The starting design was a nanobody of 120 residues, modeled against a bacterial cysteine-rich protein of the CPCC family.

Target sequence: MIQSSSVCCPCCGHRTLRERGAFEICPVCFWQDDGQDEHNAAESLGGPNEISLSEGRSNYKLFGASRRQDLTHVRLPRPDERVGDA

Starting nanobody: QVQLQESGGGLVQPGGSLRLSCAASGSISNLSRLGWYRQDPGKGRELVALIYNDDGTIYAGSVKGRFTISRDNAKNTVYLEMSSLKPEDTAVYYCNAVSVSETLDVDQFWGQGTQVTVSS

Residues are numbered sequentially along each chain, without an antibody numbering scheme. All structures were computed, and every outcome is a prediction from a modeled interface rather than a measurement.

The binder's CDR3 laid Val98, Val100 and Val106 over a hydrophobic patch formed by the target's Ile25, Pro27 and Phe30, while its Leu104 and Asp105 engaged the target's Arg75 and Arg78. The binder's Arg33, Tyr37 and Gln108 hydrogen-bonded to the target's Gln32. CDR2 and framework residue Leu47 rested against the target loop running from Gly47 to Glu50.

Substitutions below are always in the binder, and the residues they contact are the target's. The parent sequence is the best design up to that point.

## Mutant 1: Arg33Leu and Leu104Ile

Arg33 in CDR1 hydrogen-bonded to the target's Gln32. Leu104 in CDR3 lay against Arg75 and bonded to it through the backbone. When the substitutions were modeled, the complex was greatly destabilized, and the parent was kept. No reliable pose emerged. Leucine cannot replace arginine's side-chain hydrogen bond, but either change could have been responsible.

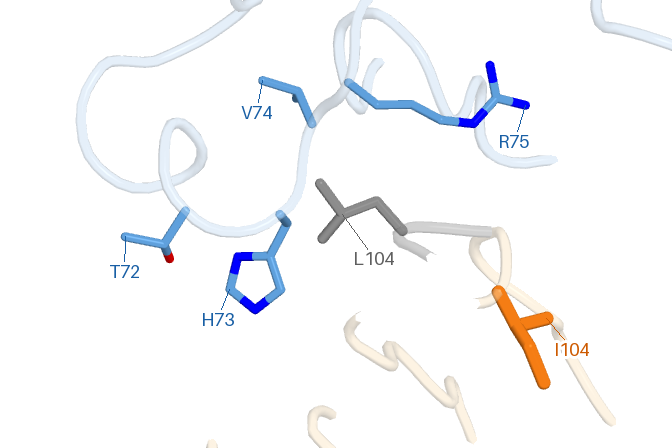
Leu104Ile overlaid on the parent's pose near target residues Thr72 to Arg75, with the old side chain gray, the new one orange and the target blue. The close-ups each come from a single predicted structure, whose polar contacts are dashed; the text counts only contacts that most of the models share.

## Mutant 2: Ser32Thr and Tyr52Phe

Ser32 in CDR1 hydrogen-bonded to His73, and Tyr52 in CDR2 to Arg67. Predicted binding was far worse than that of the parent, which stayed. The mutant could not be placed with confidence. Removing the tyrosine hydroxyl or crowding position 32 with a methyl group may have mattered.

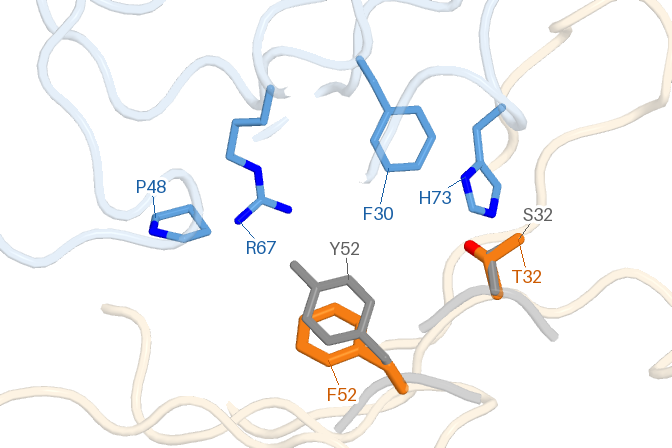
Ser32Thr and Tyr52Phe overlaid on the parent's pose, with the target's Phe30, Pro48, Arg67 and His73.

## Mutant 3: Ile58Leu and Val100Ile

Ile58 in CDR2 rested on Glu50, and Val100 in CDR3 on Phe30 and His73. With these substitutions, the binder's hold was predicted to tighten, and this became the parent sequence. Leu58 additionally reached Pro48, while Ile100 kept valine's partners with a larger side chain. The binder's Arg45 and Trp110 settled against Phe23, although its Tyr52 lost the bond to Arg67. Fuller packing probably accounted for the gain.

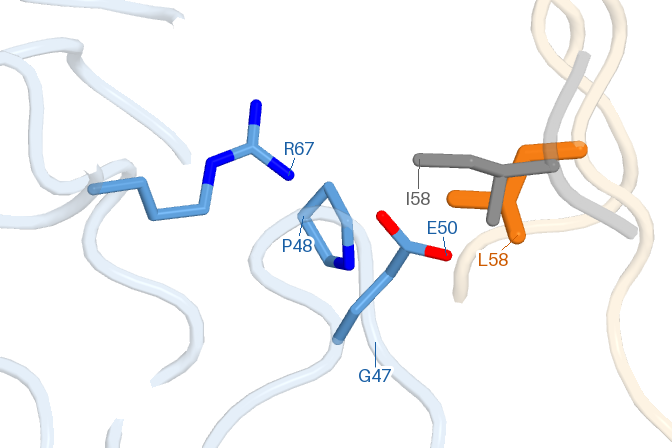
Ile58Leu beside the target's Gly47, Pro48, Glu50 and Arg67.

## Mutant 4: Arg33Ile and Leu58Asn

Arg33 bonded to the target's Gln32, and Leu58 covered Pro48 and Glu50. The modeled complex was strongly destabilized, so the parent stood. Ile33 gave up the bond and leaned on Phe30, which the binder's Val106 no longer touched. Asn58 hydrogen-bonded to Glu50 but left Pro48. The new contacts apparently could not compensate for those lost.

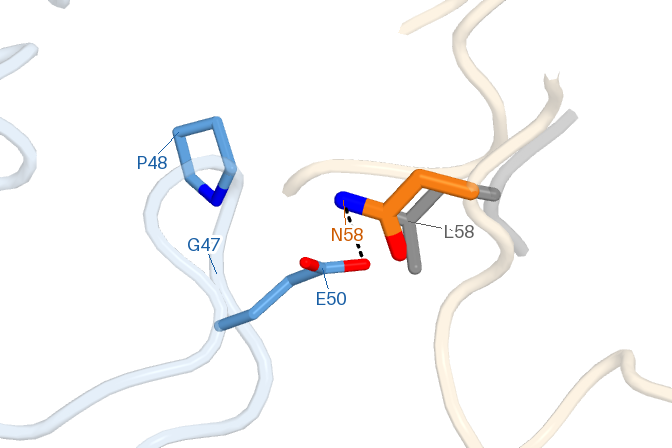
Leu58Asn beside the target's Gly47, Pro48 and Glu50.

## Mutant 5: Leu58Val and Leu104Phe

Leu58 lay on Pro48 and Glu50, and Leu104 held Arg75 through packing and a backbone bond. Computed binding was about on par with that of the parent, which was retained. Val58 touched only Glu50. Phe104 kept the backbone bond and spread onto His73 and Val74, and the binder's Tyr52 regained Arg67. Gains and losses may have canceled.

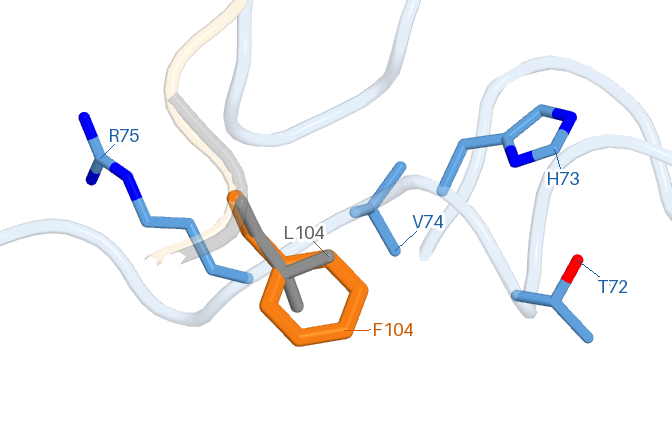
Leu104Phe beside the target's Thr72, His73, Val74 and Arg75.

## Mutant 6: Ser32Tyr and Leu58Phe

In this parent, Ser32 had no persistent partner, while Leu58 touched Pro48 and Glu50. With the pair present, the hold was expected to tighten, and the mutant became the parent sequence. Tyr32 packed against Phe30 and His73 and hydrogen-bonded to Asp70. Phe58 lay on Gly46 and Glu50, and the binder's Tyr52 bonded to Arg67. Tyrosine plausibly helped by filling space that serine left empty, though its effect was not isolated.

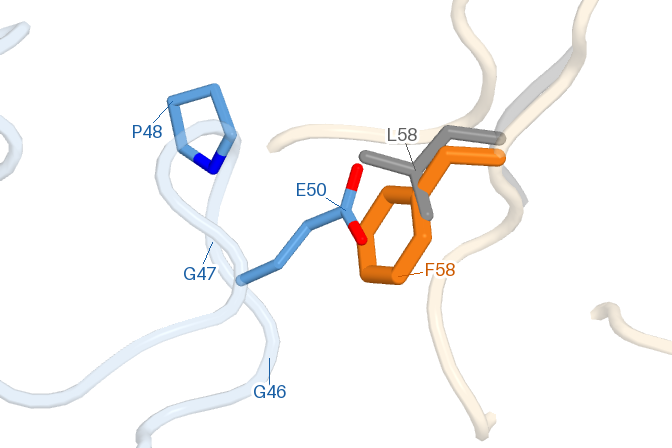
Leu58Phe beside the target's Gly46, Gly47, Pro48 and Glu50.

## Mutant 7: Arg33Tyr and Val106Glu

Arg33 bonded to the target's Gln32, and Val106 in CDR3 sat on Ile25, Pro27 and Phe30. Modeling showed a severely destabilized complex, leaving the parent in place. No dependable pose was found. Burying a carboxylate on a hydrophobic patch is usually costly, and losing the arginine may have added to the damage.

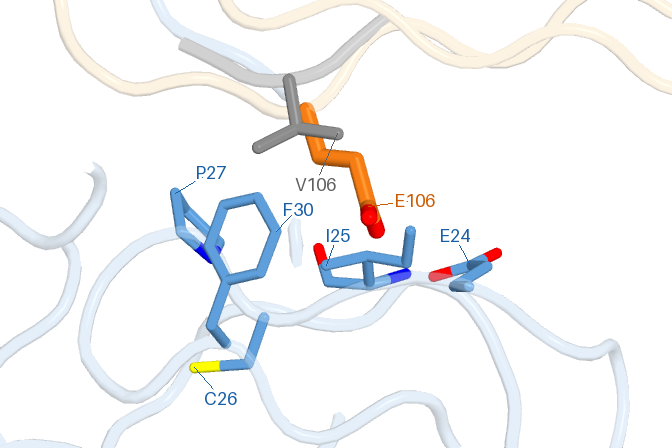
Val106Glu overlaid on the parent's pose, with the target's Ile25, Pro27 and Phe30.

## Mutant 8: Tyr32Phe and Leu50Phe

Tyr32 touched Phe30 and His73 and bonded to Asp70, while Leu50 in CDR2 rested on Pro48. Predicted binding was worse than the parent's, and neither change was kept. Both phenylalanines preserved the packing, but the Asp70 bond went with the hydroxyl. The binder also lost contacts with Gly46, Gly47 and Arg67, suggesting that the bulkier Phe50 may have pushed that side away.

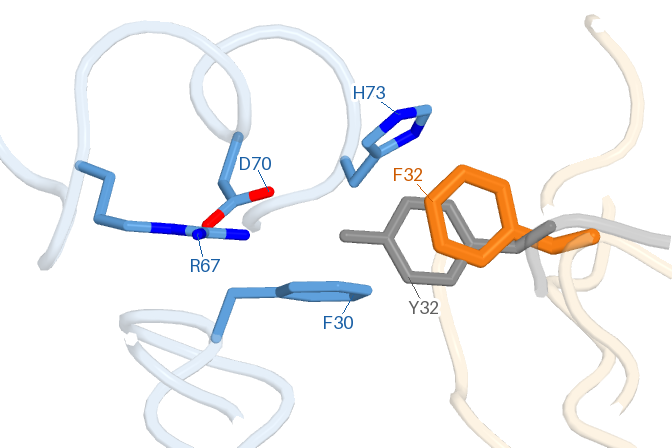
Tyr32Phe beside the target's Phe30, Arg67, Asp70 and His73.

## Mutant 9: Thr103Asn and Leu104Ile

Thr103 in CDR3 only grazed Arg75 and Arg78. Leu104 lay on His73 and Arg75, with its backbone bonded to the latter. The hold was predicted to loosen, so the parent remained. Asn103 found no lasting partner, and Ile104 shifted to His73 and Val74, losing the backbone bond. The binder's Asp105 lost Arg75 and its Val106 lost Pro27, as though the loop had slipped.

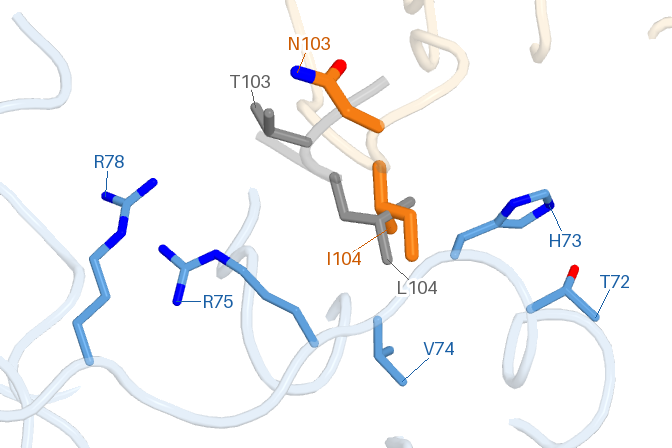
Thr103Asn and Leu104Ile beside the target's His73, Val74, Arg75 and Arg78.

## Mutant 10: Tyr32Lys and Thr103Val

Tyr32 engaged Phe30, His73 and Asp70, while Thr103 brushed Arg75 and Arg78. Once these substitutions were modeled, the complex was sharply destabilized, and the parent was kept. Lys32 still packed against Phe30 and His73, formed a salt bridge with Asp70 and hydrogen-bonded to His73. Val103 skimmed Arg75, and the binder's Phe58 left Gly46. These contacts did not explain so large a loss.

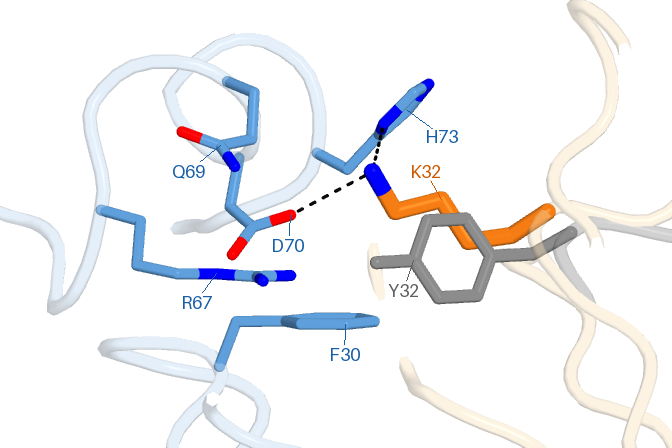
Tyr32Lys beside the target's Phe30, Arg67, Asp70 and His73.

## Mutant 11: Tyr52Phe and Leu104Phe

Tyr52 bonded to Arg67, and Leu104 contacted His73 and Arg75. Computed binding fell below that of the parent, which stayed. Phe104 preserved leucine's contacts, but Phe52 had no stable partner. Contacts also disappeared between the binder's Tyr32 and Asp70, its Leu47 and Gly47, and its Leu50 and Pro48. Since Phe104 appeared tolerated in mutant 5, the missing hydroxyl was the likelier cause.

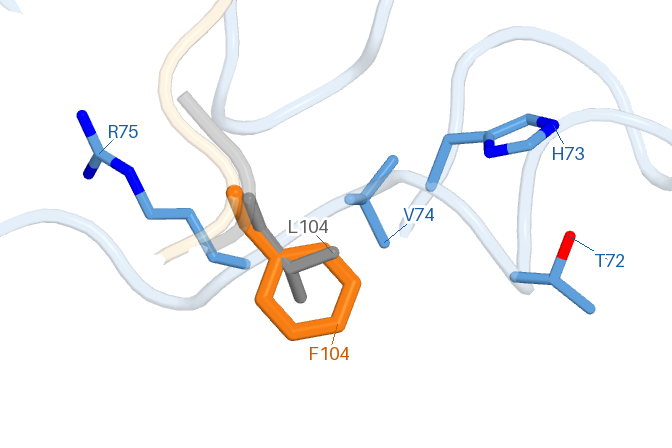
Leu104Phe with the target's Thr72, His73, Val74 and Arg75.

## Mutant 12: Tyr32Leu and Tyr52Arg

Tyr32 packed against Phe30 and His73 and bonded to Asp70, and Tyr52 bonded to Arg67. With both replaced, the hold was expected to weaken, and the parent stood. Leu32 kept the packing but not the bond. Arg52 turned to a salt bridge with Glu50, and the binder's Arg33 came near the similarly charged Arg67. The salt bridge seemingly did not make up for the lost hydroxyls.

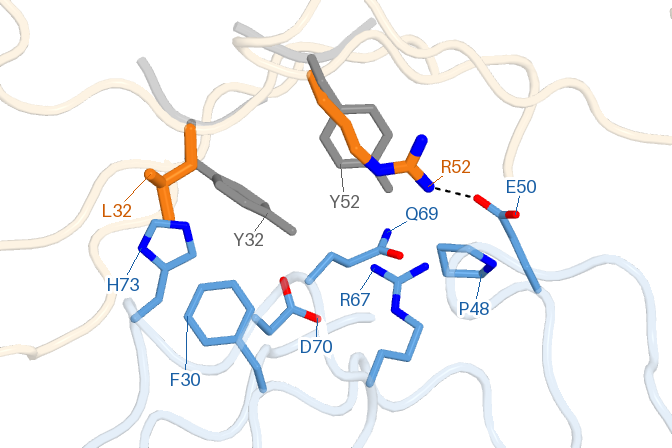
Tyr32Leu and Tyr52Arg among the target's Phe30, Glu50, Arg67, Asp70 and His73.

## Mutant 13: Tyr52Phe and Leu104Arg

Tyr52 reached Arg67, while Leu104 lay against His73 and Arg75. The modeled complex was destabilized, and both changes were dropped. Phe52 again lacked a consistent contact. Arg104 kept its contacts with Arg75 and bonded to the backbone of Val74, but left His73. The lost hydroxyl, or a positive charge beside Arg75, could have been the cause.

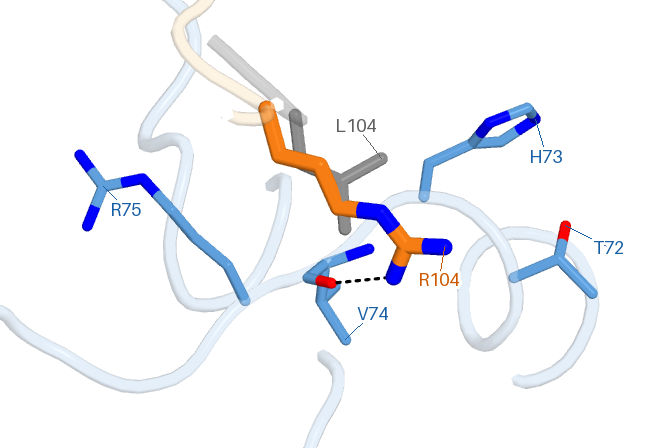
Leu104Arg beside the target's Thr72, His73, Val74 and Arg75.

## Mutant 14: Leu104Val and Val106Pro

Leu104 contacted His73 and Arg75, and Val106 covered Ile25, Pro27 and Phe30. Predicted binding was poorer than that of the parent, which was retained. Pro106 kept valine's partners, but Val104 made no sustained contact, even through its backbone. Together with Ile104 in mutant 9, this suggested that branching next to the backbone suited position 104 poorly, though proline may also have reshaped the loop.

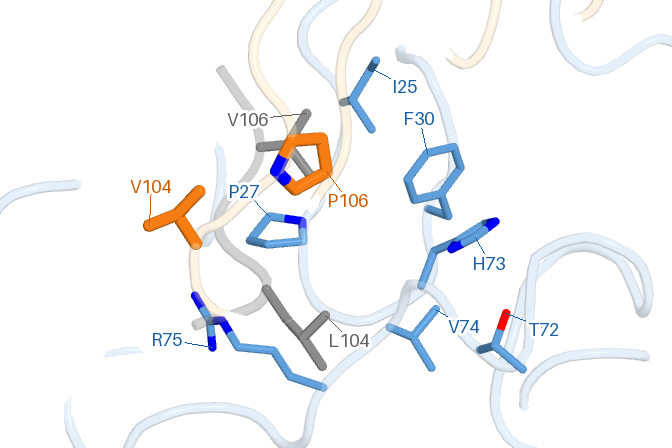
Leu104Val and Val106Pro with the target's Ile25, Pro27, Phe30, His73 and Arg75.

## Mutant 15: Ile100Val and Thr103Pro

Ile100 sat on Phe30 and His73, and Thr103 lay at the fringe of Arg75 and Arg78. The hold was predicted to loosen greatly, so the parent remained. Val100 kept the same partners, and Pro103 made no regular contact. The binder's Asp105 lost its salt bridges to Arg75 and Arg78. Proline may have bent the loop away from them, with the smaller valine possibly adding to the loss.

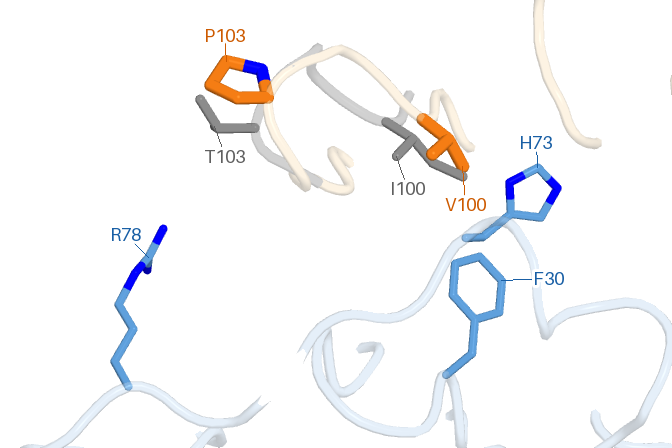
Ile100Val and Thr103Pro near the target's Phe30, His73 and Arg78.

## Mutant 16: Arg33Tyr and Asp105Leu

Arg33 bonded to the target's Gln32, and Asp105 in CDR3 formed salt bridges with Arg75 and Arg78. In the model, the complex was heavily destabilized, and the parent was kept. No trustworthy pose resulted. Leucine offered those arginines no countercharge, but every earlier mutant lacking Arg33 had also fared very poorly, so the blame could not be divided.

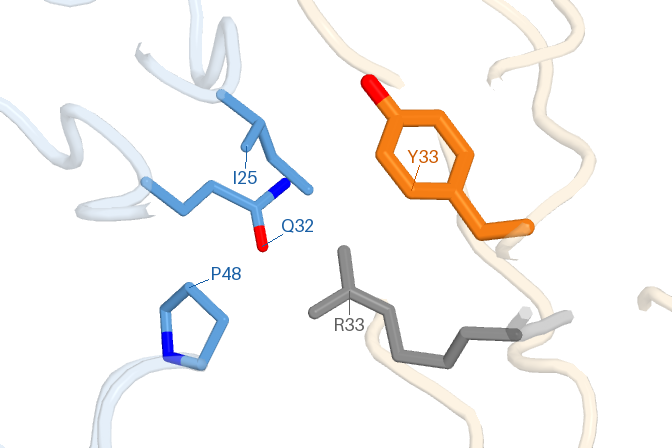
Arg33Tyr with the target's Ile25, Gln32 and Pro48.

## Mutant 17: Asn53Asp and Phe58Ile

Asn53 in CDR2 had no steady partner, and Phe58 rested on Gly46 and Glu50. Predicted binding was better than the parent's, and both substitutions were carried forward. Asp53 also stayed out of contact, Ile58 touched only Glu50, and the binder's Arg33 drew near Arg67. The contacts did not explain the gain, though the added negative charge may have eased repulsion between those arginines.

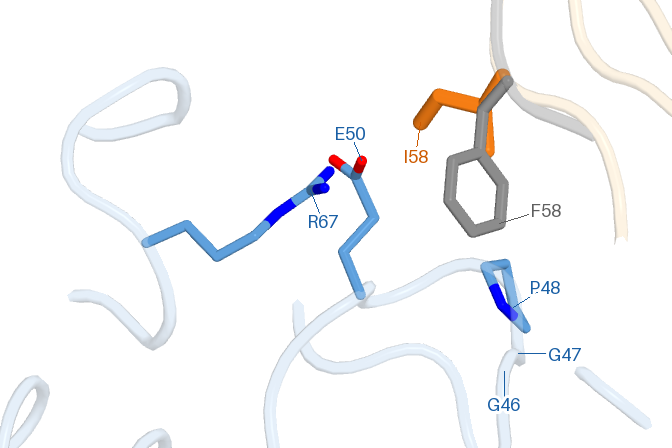
Phe58Ile beside the target's Gly46, Gly47, Pro48, Glu50 and Arg67.

## The resulting design

Mutant 17 was the best overall, with a confidently modeled interface and far better predicted binding than the start. It carried Ser32Tyr, Asn53Asp and Val100Ile, with position 58 back at its original isoleucine.

Final sequence: QVQLQESGGGLVQPGGSLRLSCAASGSISNLYRLGWYRQDPGKGRELVALIYDDDGTIYAGSVKGRFTISRDNAKNTVYLEMSSLKPEDTAVYYCNAVSISETLDVDQFWGQGTQVTVSS

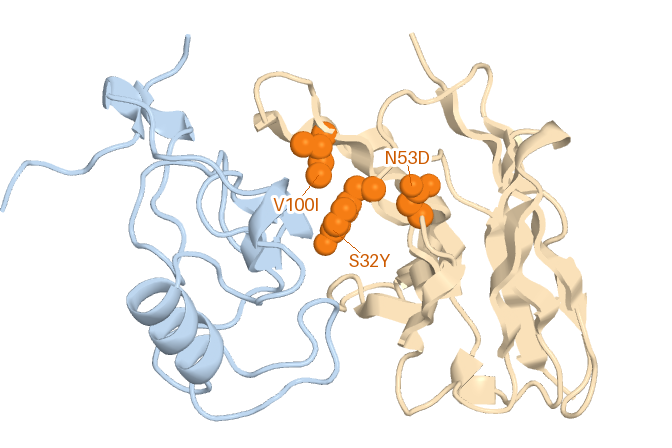
The whole final complex, with the target pale blue, the binder pale orange and the side chains that differ from the start as orange spheres.

## What this target wants

Because substitutions came in pairs, preferences at single positions are inferences. The predictions favored a hydrophobic center, with the binder's Val98, Ile100 and Val106 on the target's Ile25, Pro27 and Phe30, flanked by its Tyr37 and Trp110 on Phe23 and its Leu47 and Leu50 on Pro48.

Around that center, they favored particular polar groups on the binder. Tyr32 combined a ring against the target's Phe30 and His73 with a hydroxyl for Asp70 and Arg67. Arg33 bonded to the target's Gln32, and every mutant replacing it ranked far worse. Tyr52 was preferred beside the target's Arg67, although its hydrogen bond was not indispensable. The target's Arg75 and Arg78 were best met by Asp105 and the backbone of Leu104, with Thr103 left unchanged. Position 58 accepted several hydrophobic side chains, and aspartate at 53 accompanied a gain without touching the target.

The predictions argued against replacing Arg33, removing either tyrosine hydroxyl, or neutralizing Asp105. They also disfavored charge at 106, valine or isoleucine at 104, and proline at 103. New salt bridges from positions 32 and 52 did not improve predicted binding in the mutants that formed them.